The target is a Streptomyces protein containing an RNA polymerase sigma-70 region 2 domain: MSTVSERREAPSLDEPPIDVELIGDSTETALVMQLGTSTREDVNTRTPILIGHLQQLLAEELGADKDETVRRLFHEAYRLLDLKTRPAPDATTFAAYMFMGEVASLTRRFLWVYTQRSRTGVA

The starting binder is a nanobody: EVQLVESGGGLVQPGRSLTLSCAASGFTVDDYSLTWYRQAPGKQRELVAFIFRGITYYADSVKGRFTISRDNAKNSIYLQMNSLRPEDTALYYCAALEIHPPYGRGAKRYWGQGTQVTVSS

Backbone model:
């Protein structure tokens, strides 16, 4: 009852800033991991971190409306994040490792697009 | 129309617990990545936790103390906050990221109005 004044829709909020160095370090850490020396626990720890970073980049204005290459990159990300493509809990460490690598590689591609737009000032 | 309504904030003493709720309408929570953000006075808004179907993530500052969960029947997500500290004082926002936008357009994020959490002696 005390919150009835909260009935109006919130104003649009600015997106949180992208920490380019953090995301870059996260993707590099994953991409240098070796299948032969990685445990399933290592992969399971890394994968949500990478998904979170990819999702932050997905929310950024990257010009998908005007750039077919960027639009295809978004489509690739949506397909990868579909539940049907995620490794099942009983999947092999190899399958989980490959999924992690795909997420990391895609996140790095999004990060590159993000930094190119910041550097060139593309609207 | 997509709407997110947060509730459950309040004033609590350090070491106590709170549960925040975020009720969604205009979409099915399973089709979106749902995130709790917070913004303390004078600071940038920061990600606290997200849930996307079976995947959860927590910021280091809250890991082990906070738990995000989803209730598809109520079309809602929750943030259970245990062992609260003064530095958890912030306006907490629920946000939804569209993962399957039509026709390949970029993802769109929707925000609630926020619920205040104040942790003070």

The site spans the target's helical stretch from P48 to A59, a largely helical patch around Y78 and L83, and a loop from L13 to P17. The nanobody meets the helices with its CDR loops, while its framework lies against the target loop. Numbering runs sequentially along each chain, not by an antibody scheme. All structures and outcomes here are model predictions, untested by experiment.

The first candidate combines R53G and A107G. In CDR2, R53 rests on the target's L83; in CDR3, A107 sits against target L58 and Y78, with a backbone hydrogen bond to Y78. Following these changes, predicted binding is reduced. G53 gains a backbone hydrogen bond to target R86 and G107 keeps the one to Y78, but both positions lose their packing, and the binder's W111 leaves target L13. Lost nonpolar contact is a plausible cause.

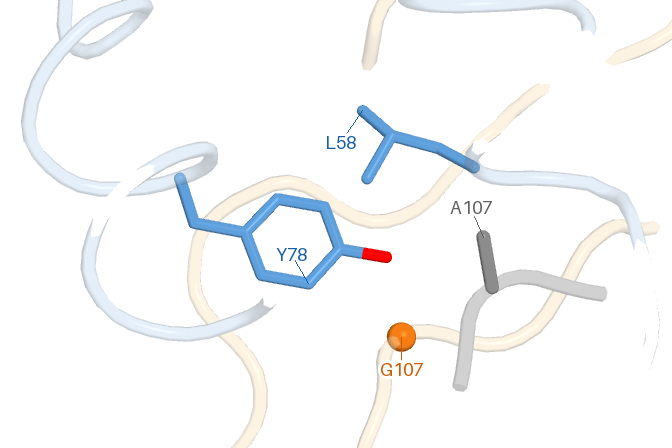
A107G beside target L58 and Y78, with the old side chain gray, the new one orange and target residues blue. Each close-up shows one of several predicted models, with close polar atoms joined by dashes; the text follows the consensus of the predictions, so the two can differ.

Next is A107G alone, removing the methyl group that meets target L58 and Y78. Its computed effect on binding is very unfavorable, and no reliable pose emerges. Glycine probably costs both packing and loop stiffness, though why it does more harm alone than alongside R53G is unclear.

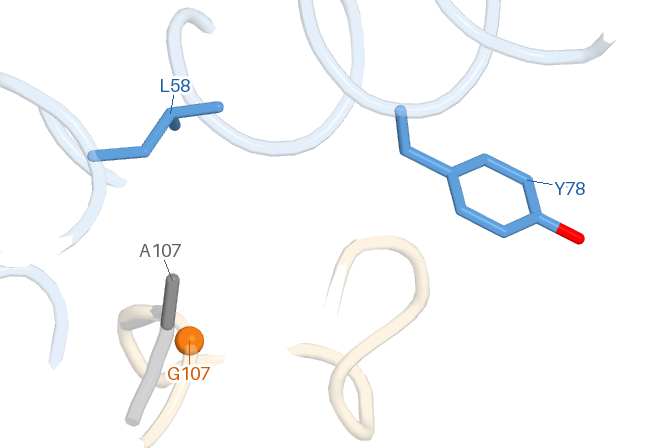
A107G with target L58 and Y78.

F50Q and R53V alter two CDR2 residues: F50, which covers target I51 and G52, and R53, on target L83. Relative to the starting design, the pair sharply reduces predicted binding. The model cannot place this binder with confidence. Polar glutamine may be a poor substitute for a ring lying over a helix glycine, but the two changes are not separated here.

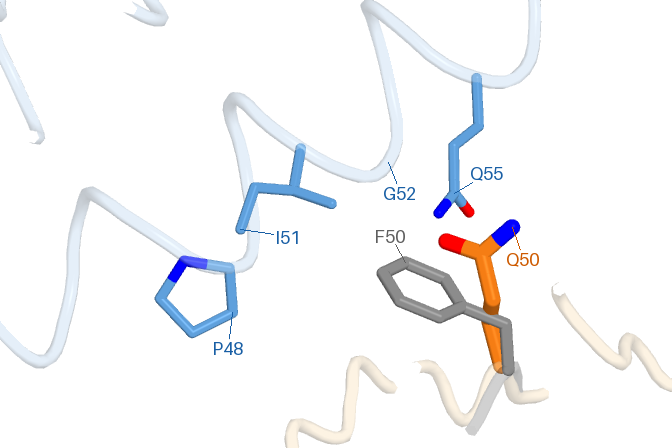
F50Q laid onto the earlier design's pose, near target P48, I51, G52 and Q55.

P101F replaces the CDR3 proline that leans on target Y78. This binder is expected to stick far worse than the start, and its position is uncertain. Proline may hold the loop in a shape that a bulky, less constrained phenylalanine cannot maintain.

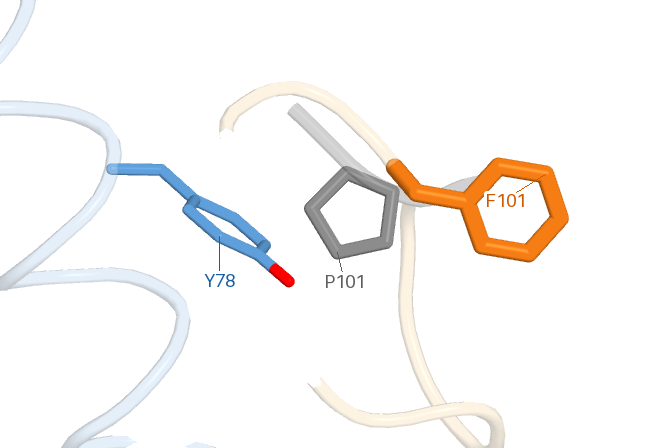
P101F beside target Y78.

F52L and Y57L swap two CDR2 rings for leucines. F52 touches target L81, and Y57 lies on target P48 and I49. Modelled binding after these changes is much weaker. With no dependable structure, this candidate alone cannot tell us which swap matters.

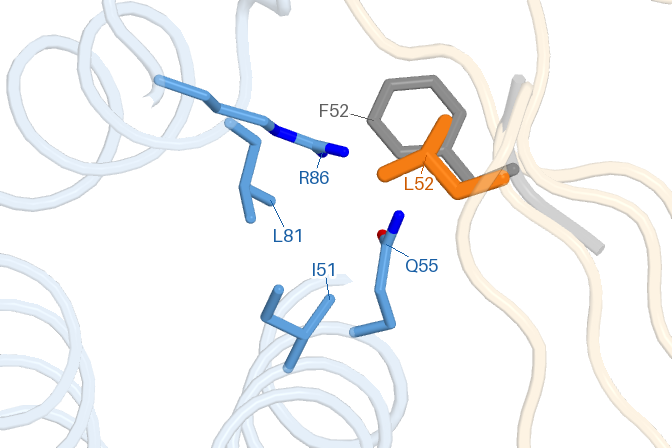
F52L among target I51, Q55, L81 and R86.

Y57L by itself takes the tyrosine off target P48 and I49. Following this change, predicted binding is greatly reduced, again without a settled pose. Aromatic rings stack well on proline, and branched leucine probably cannot supply that flat face. This change could be enough to explain the previous result.

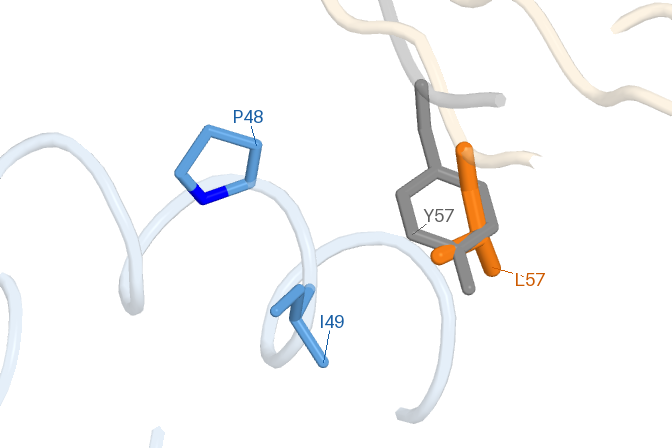
Y57L with target P48 and I49.

I99V trims one carbon from a CDR3 residue that only grazes target Q55, Y78 and L81. The predicted effect is strongly unfavorable, leaving no trustworthy complex. Such light contacts do not explain the loss; perhaps isoleucine supports the loop's own shape.

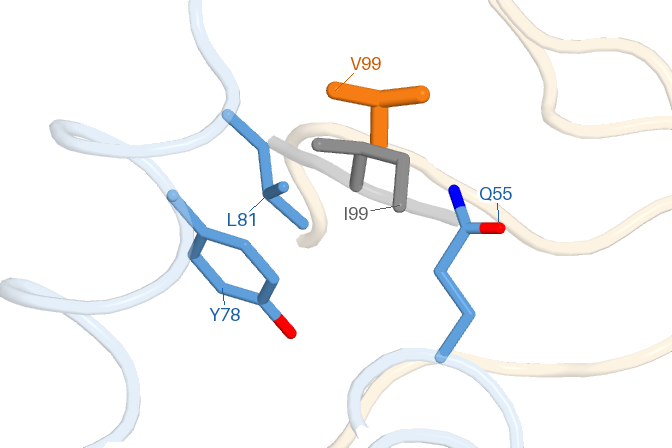
I99V near target Q55, Y78 and L81.

Another candidate pairs F50S with R109H. F50 covers target I51 and G52, while R109 in CDR3 touches target A59 and forms a salt bridge with E15. What the pair does to computed binding is reduce it severely. The binder's placement is unresolved, and losing either the ring or the charge could be responsible.

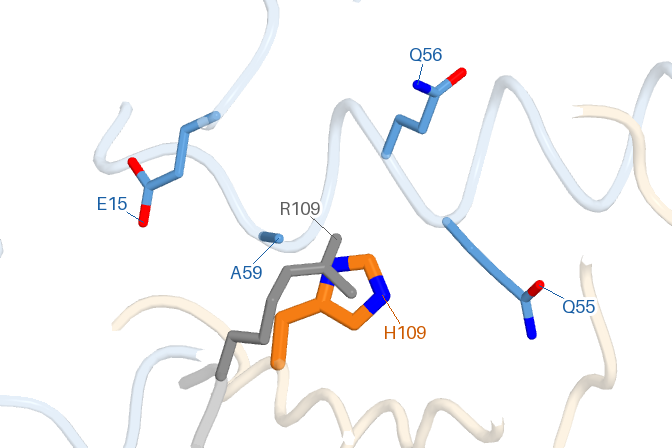
R109H with target E15, Q55, Q56 and A59.

R53G alone removes the side chain resting on target L83. The binder is predicted to stick about as well as the start, which remains the best design so far. G53 hardly reaches L83 and the binder's I55 loses target R86, but F50 picks up target P48 and F52 picks up L83. The neighbors seem to compensate.

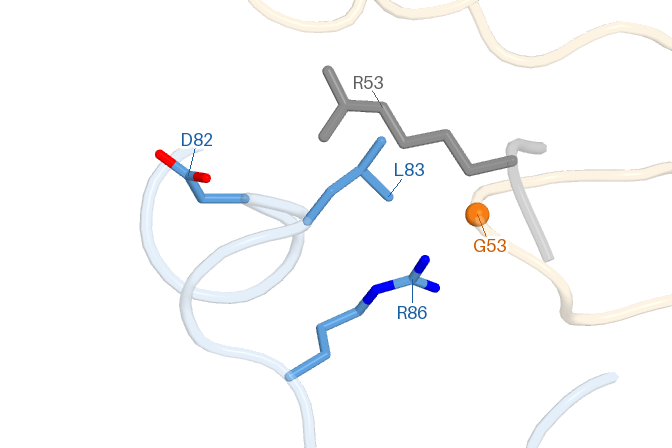
R53G near target D82, L83 and R86.

R109H alone replaces the arginine that meets target E15 and A59. Predicted binding afterward is much weaker, with no clear bound arrangement. Histidine is shorter and mostly uncharged at neutral pH, so it likely cannot preserve the salt bridge.

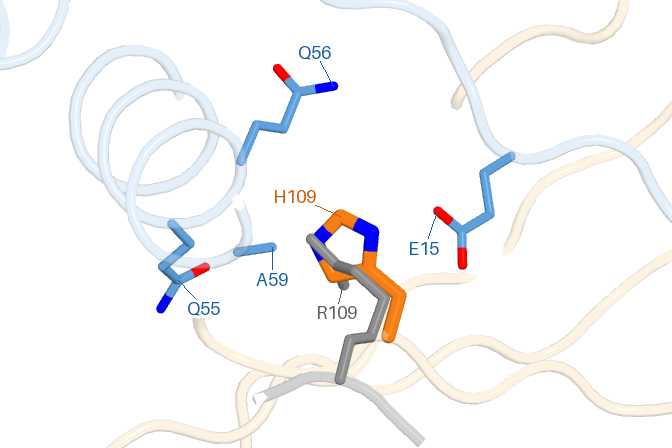
R109H beside target E15, Q55, Q56 and A59.

S33H and I99M come together. S33 in CDR1 hydrogen-bonds to target Q55, and I99 brushes Q55, Y78 and L81. Following both changes, modelled binding drops steeply and the pose becomes unreliable. Histidine may crowd a spot suited to serine, or methionine may fit CDR3 poorly.

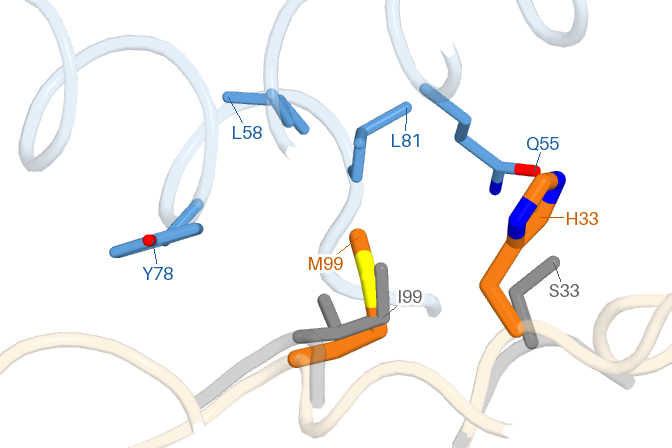
I99M and S33H laid onto the earlier design's pose, with target Q55, L58, Y78 and L81.

L97S and H100Y both fall in CDR3, where L97 packs against target Q55 and A59 and H100 lightly touches target Y78 and D82. The combination is computed to be very unfavorable, and yields no convincing complex. Serine may give up useful nonpolar contact, though the larger tyrosine could also contribute.

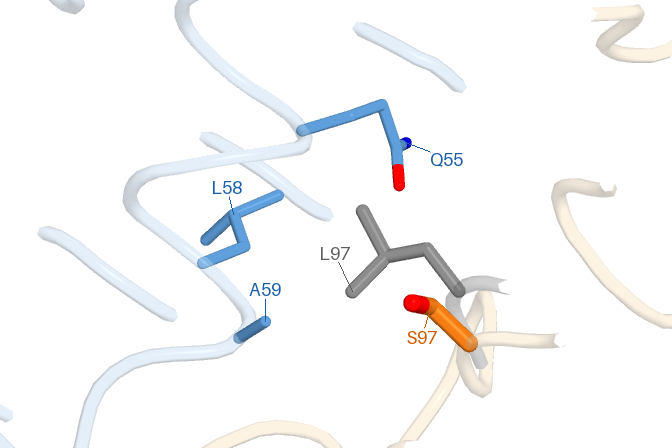
L97S near target Q55, L58 and A59.

R53F puts a ring where arginine meets target L83. Relative to the start, it reduces predicted binding. The new contacts cannot be read with confidence, but a rigid, bulky ring may fit here less easily than flexible arginine or tiny glycine.

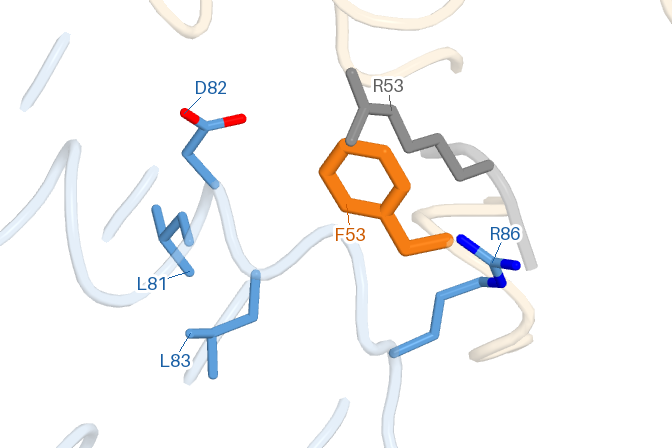
R53F with target L81, D82, L83 and R86.

F52L now appears alone, replacing the ring on target L81. This binder is predicted to stick far better than the start, and it becomes the best design so far. L52 settles against target L83, and the binder's I55 gains that contact too. The smaller side chain probably lets CDR2 fit this nonpolar patch more closely, a benefit that did not rescue the earlier pairing with Y57L.

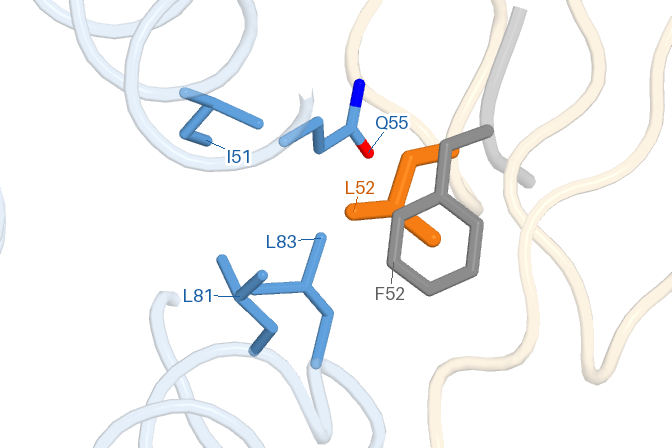
F52L among target I51, Q55, L81 and L83.

With F52L carried forward, A107L enlarges the alanine that touches target L58 and hydrogen-bonds through its backbone to Y78. Computed binding after this change is much weaker, and no firm pose is found. Given the glycine results, the space seems to suit a methyl group and little more.

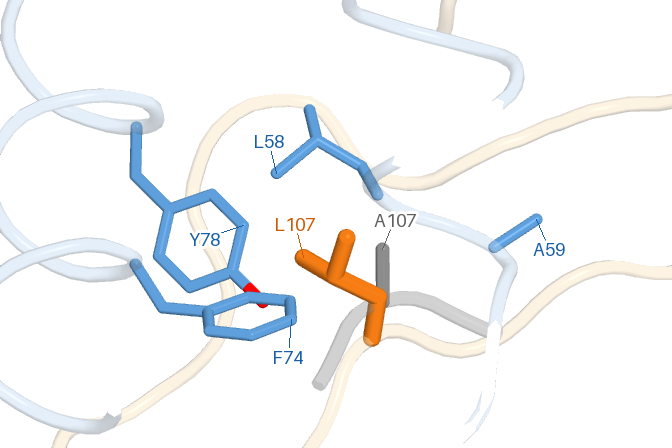
A107L laid onto the earlier design's pose, near target L58, A59, F74 and Y78.

R53G is then made in the F52L design, where R53 contacts target L83 and K84, close to the lysine's like charge. Following the change, predicted binding is reduced. G53 only skims target R86, while the binder's I55 loses target L83 and W111 loses target P16. Here the lost packing may outweigh any relief from repulsion.

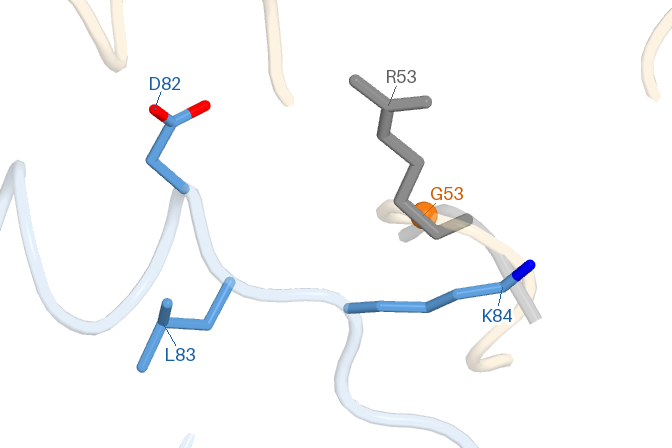
R53G beside target D82, L83 and K84.

G106R, also on the F52L design, adds a long side chain where CDR3 makes only faint contact with target L58, A64, F74 and Y78. The predicted effect is favorable, making this the best design so far. R106 forms a salt bridge with target E61, lies against F74 and hydrogen-bonds to the backbone of A59. Arginine likely suits the spot because it offers both a nonpolar stem and a charged tip.

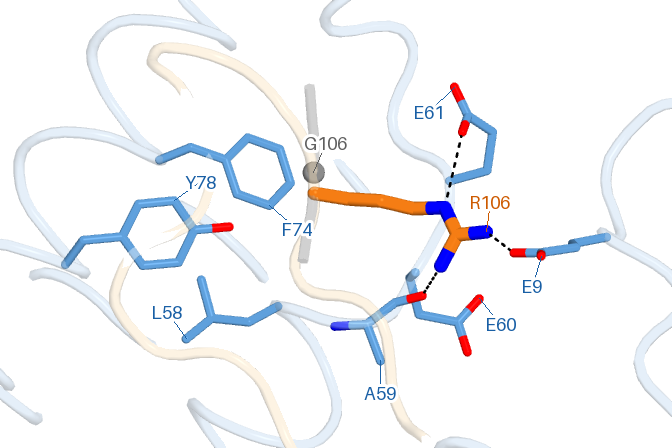
G106R with target residues including L58, A59, E61, F74 and Y78.

L34M and R53G are added on top of F52L and G106R. L34 in CDR1 has no steady contact with the target, and R53 still sits against target L83 and the positively charged K84. Together they improve modelled binding over the best design so far, and both are kept. M34 makes no lasting target contact either, and G53 scarcely touches L83. Removing charge repulsion may help in this setting, or methionine may adjust the nanobody's internal packing. R53G alone was neutral or harmful in earlier designs, so neither change can take the credit.

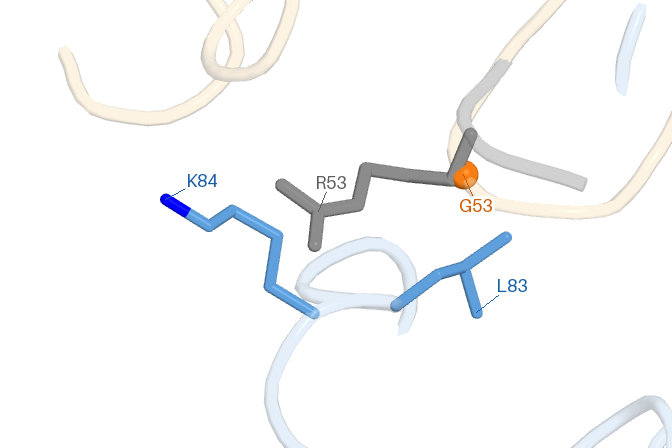
R53G near target L83 and K84.

The best design overall carries L34M, F52L, R53G and G106R. It has a confidently modelled interface and is predicted to bind far better than the start.

Its sequence is: EVQLVESGGGLVQPGRSLTLSCAASGFTVDDYSMTWYRQAPGKQRELVAFILGGITYYADSVKGRFTISRDNAKNSIYLQMNSLRPEDTALYYCAALEIHPPYGRRAKRYWGQGTQVTVSS

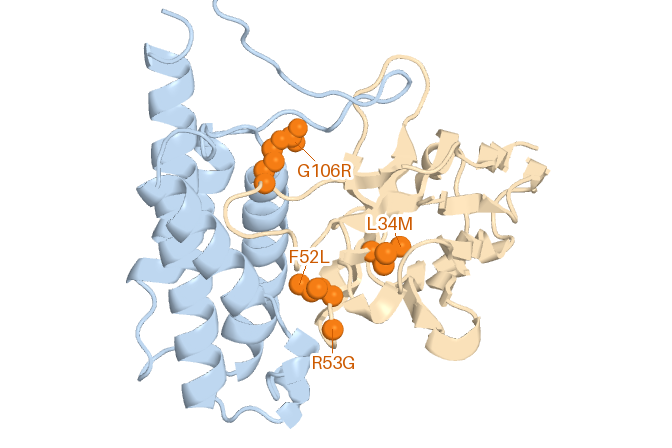
The whole final complex, with the target pale blue, the binder pale orange and side chains that differ from the start as orange spheres.

For this target, the predictions favor a nonpolar CDR2 face with side chains of the right size: rings at binder positions 50 and 57 over target P48, I49, I51 and G52, leucine at 52 against target L81 and L83, and I55 spanning the two patches. In CDR3, they favor proline at 101 and alanine at 107 against target Y78, with isoleucine retained at 99. The binder's S33 and L97 meet target Q55, though neither was varied alone.

Around that core, the favored design matches charges. Binder R106 and R109 pair with target E61 and E15, and binder D30 and D31 pair with target K84. Framework residues, including Y37, R45 and W111, hold the target's L13 to P17 loop. Glycine at 53 depends on the surrounding design. The predictions argue against a ring at 53 or 101, giving up the rings at 57 and probably 50, shortening 99, replacing the arginine at 109 with histidine, or making 107 either smaller or much larger than alanine.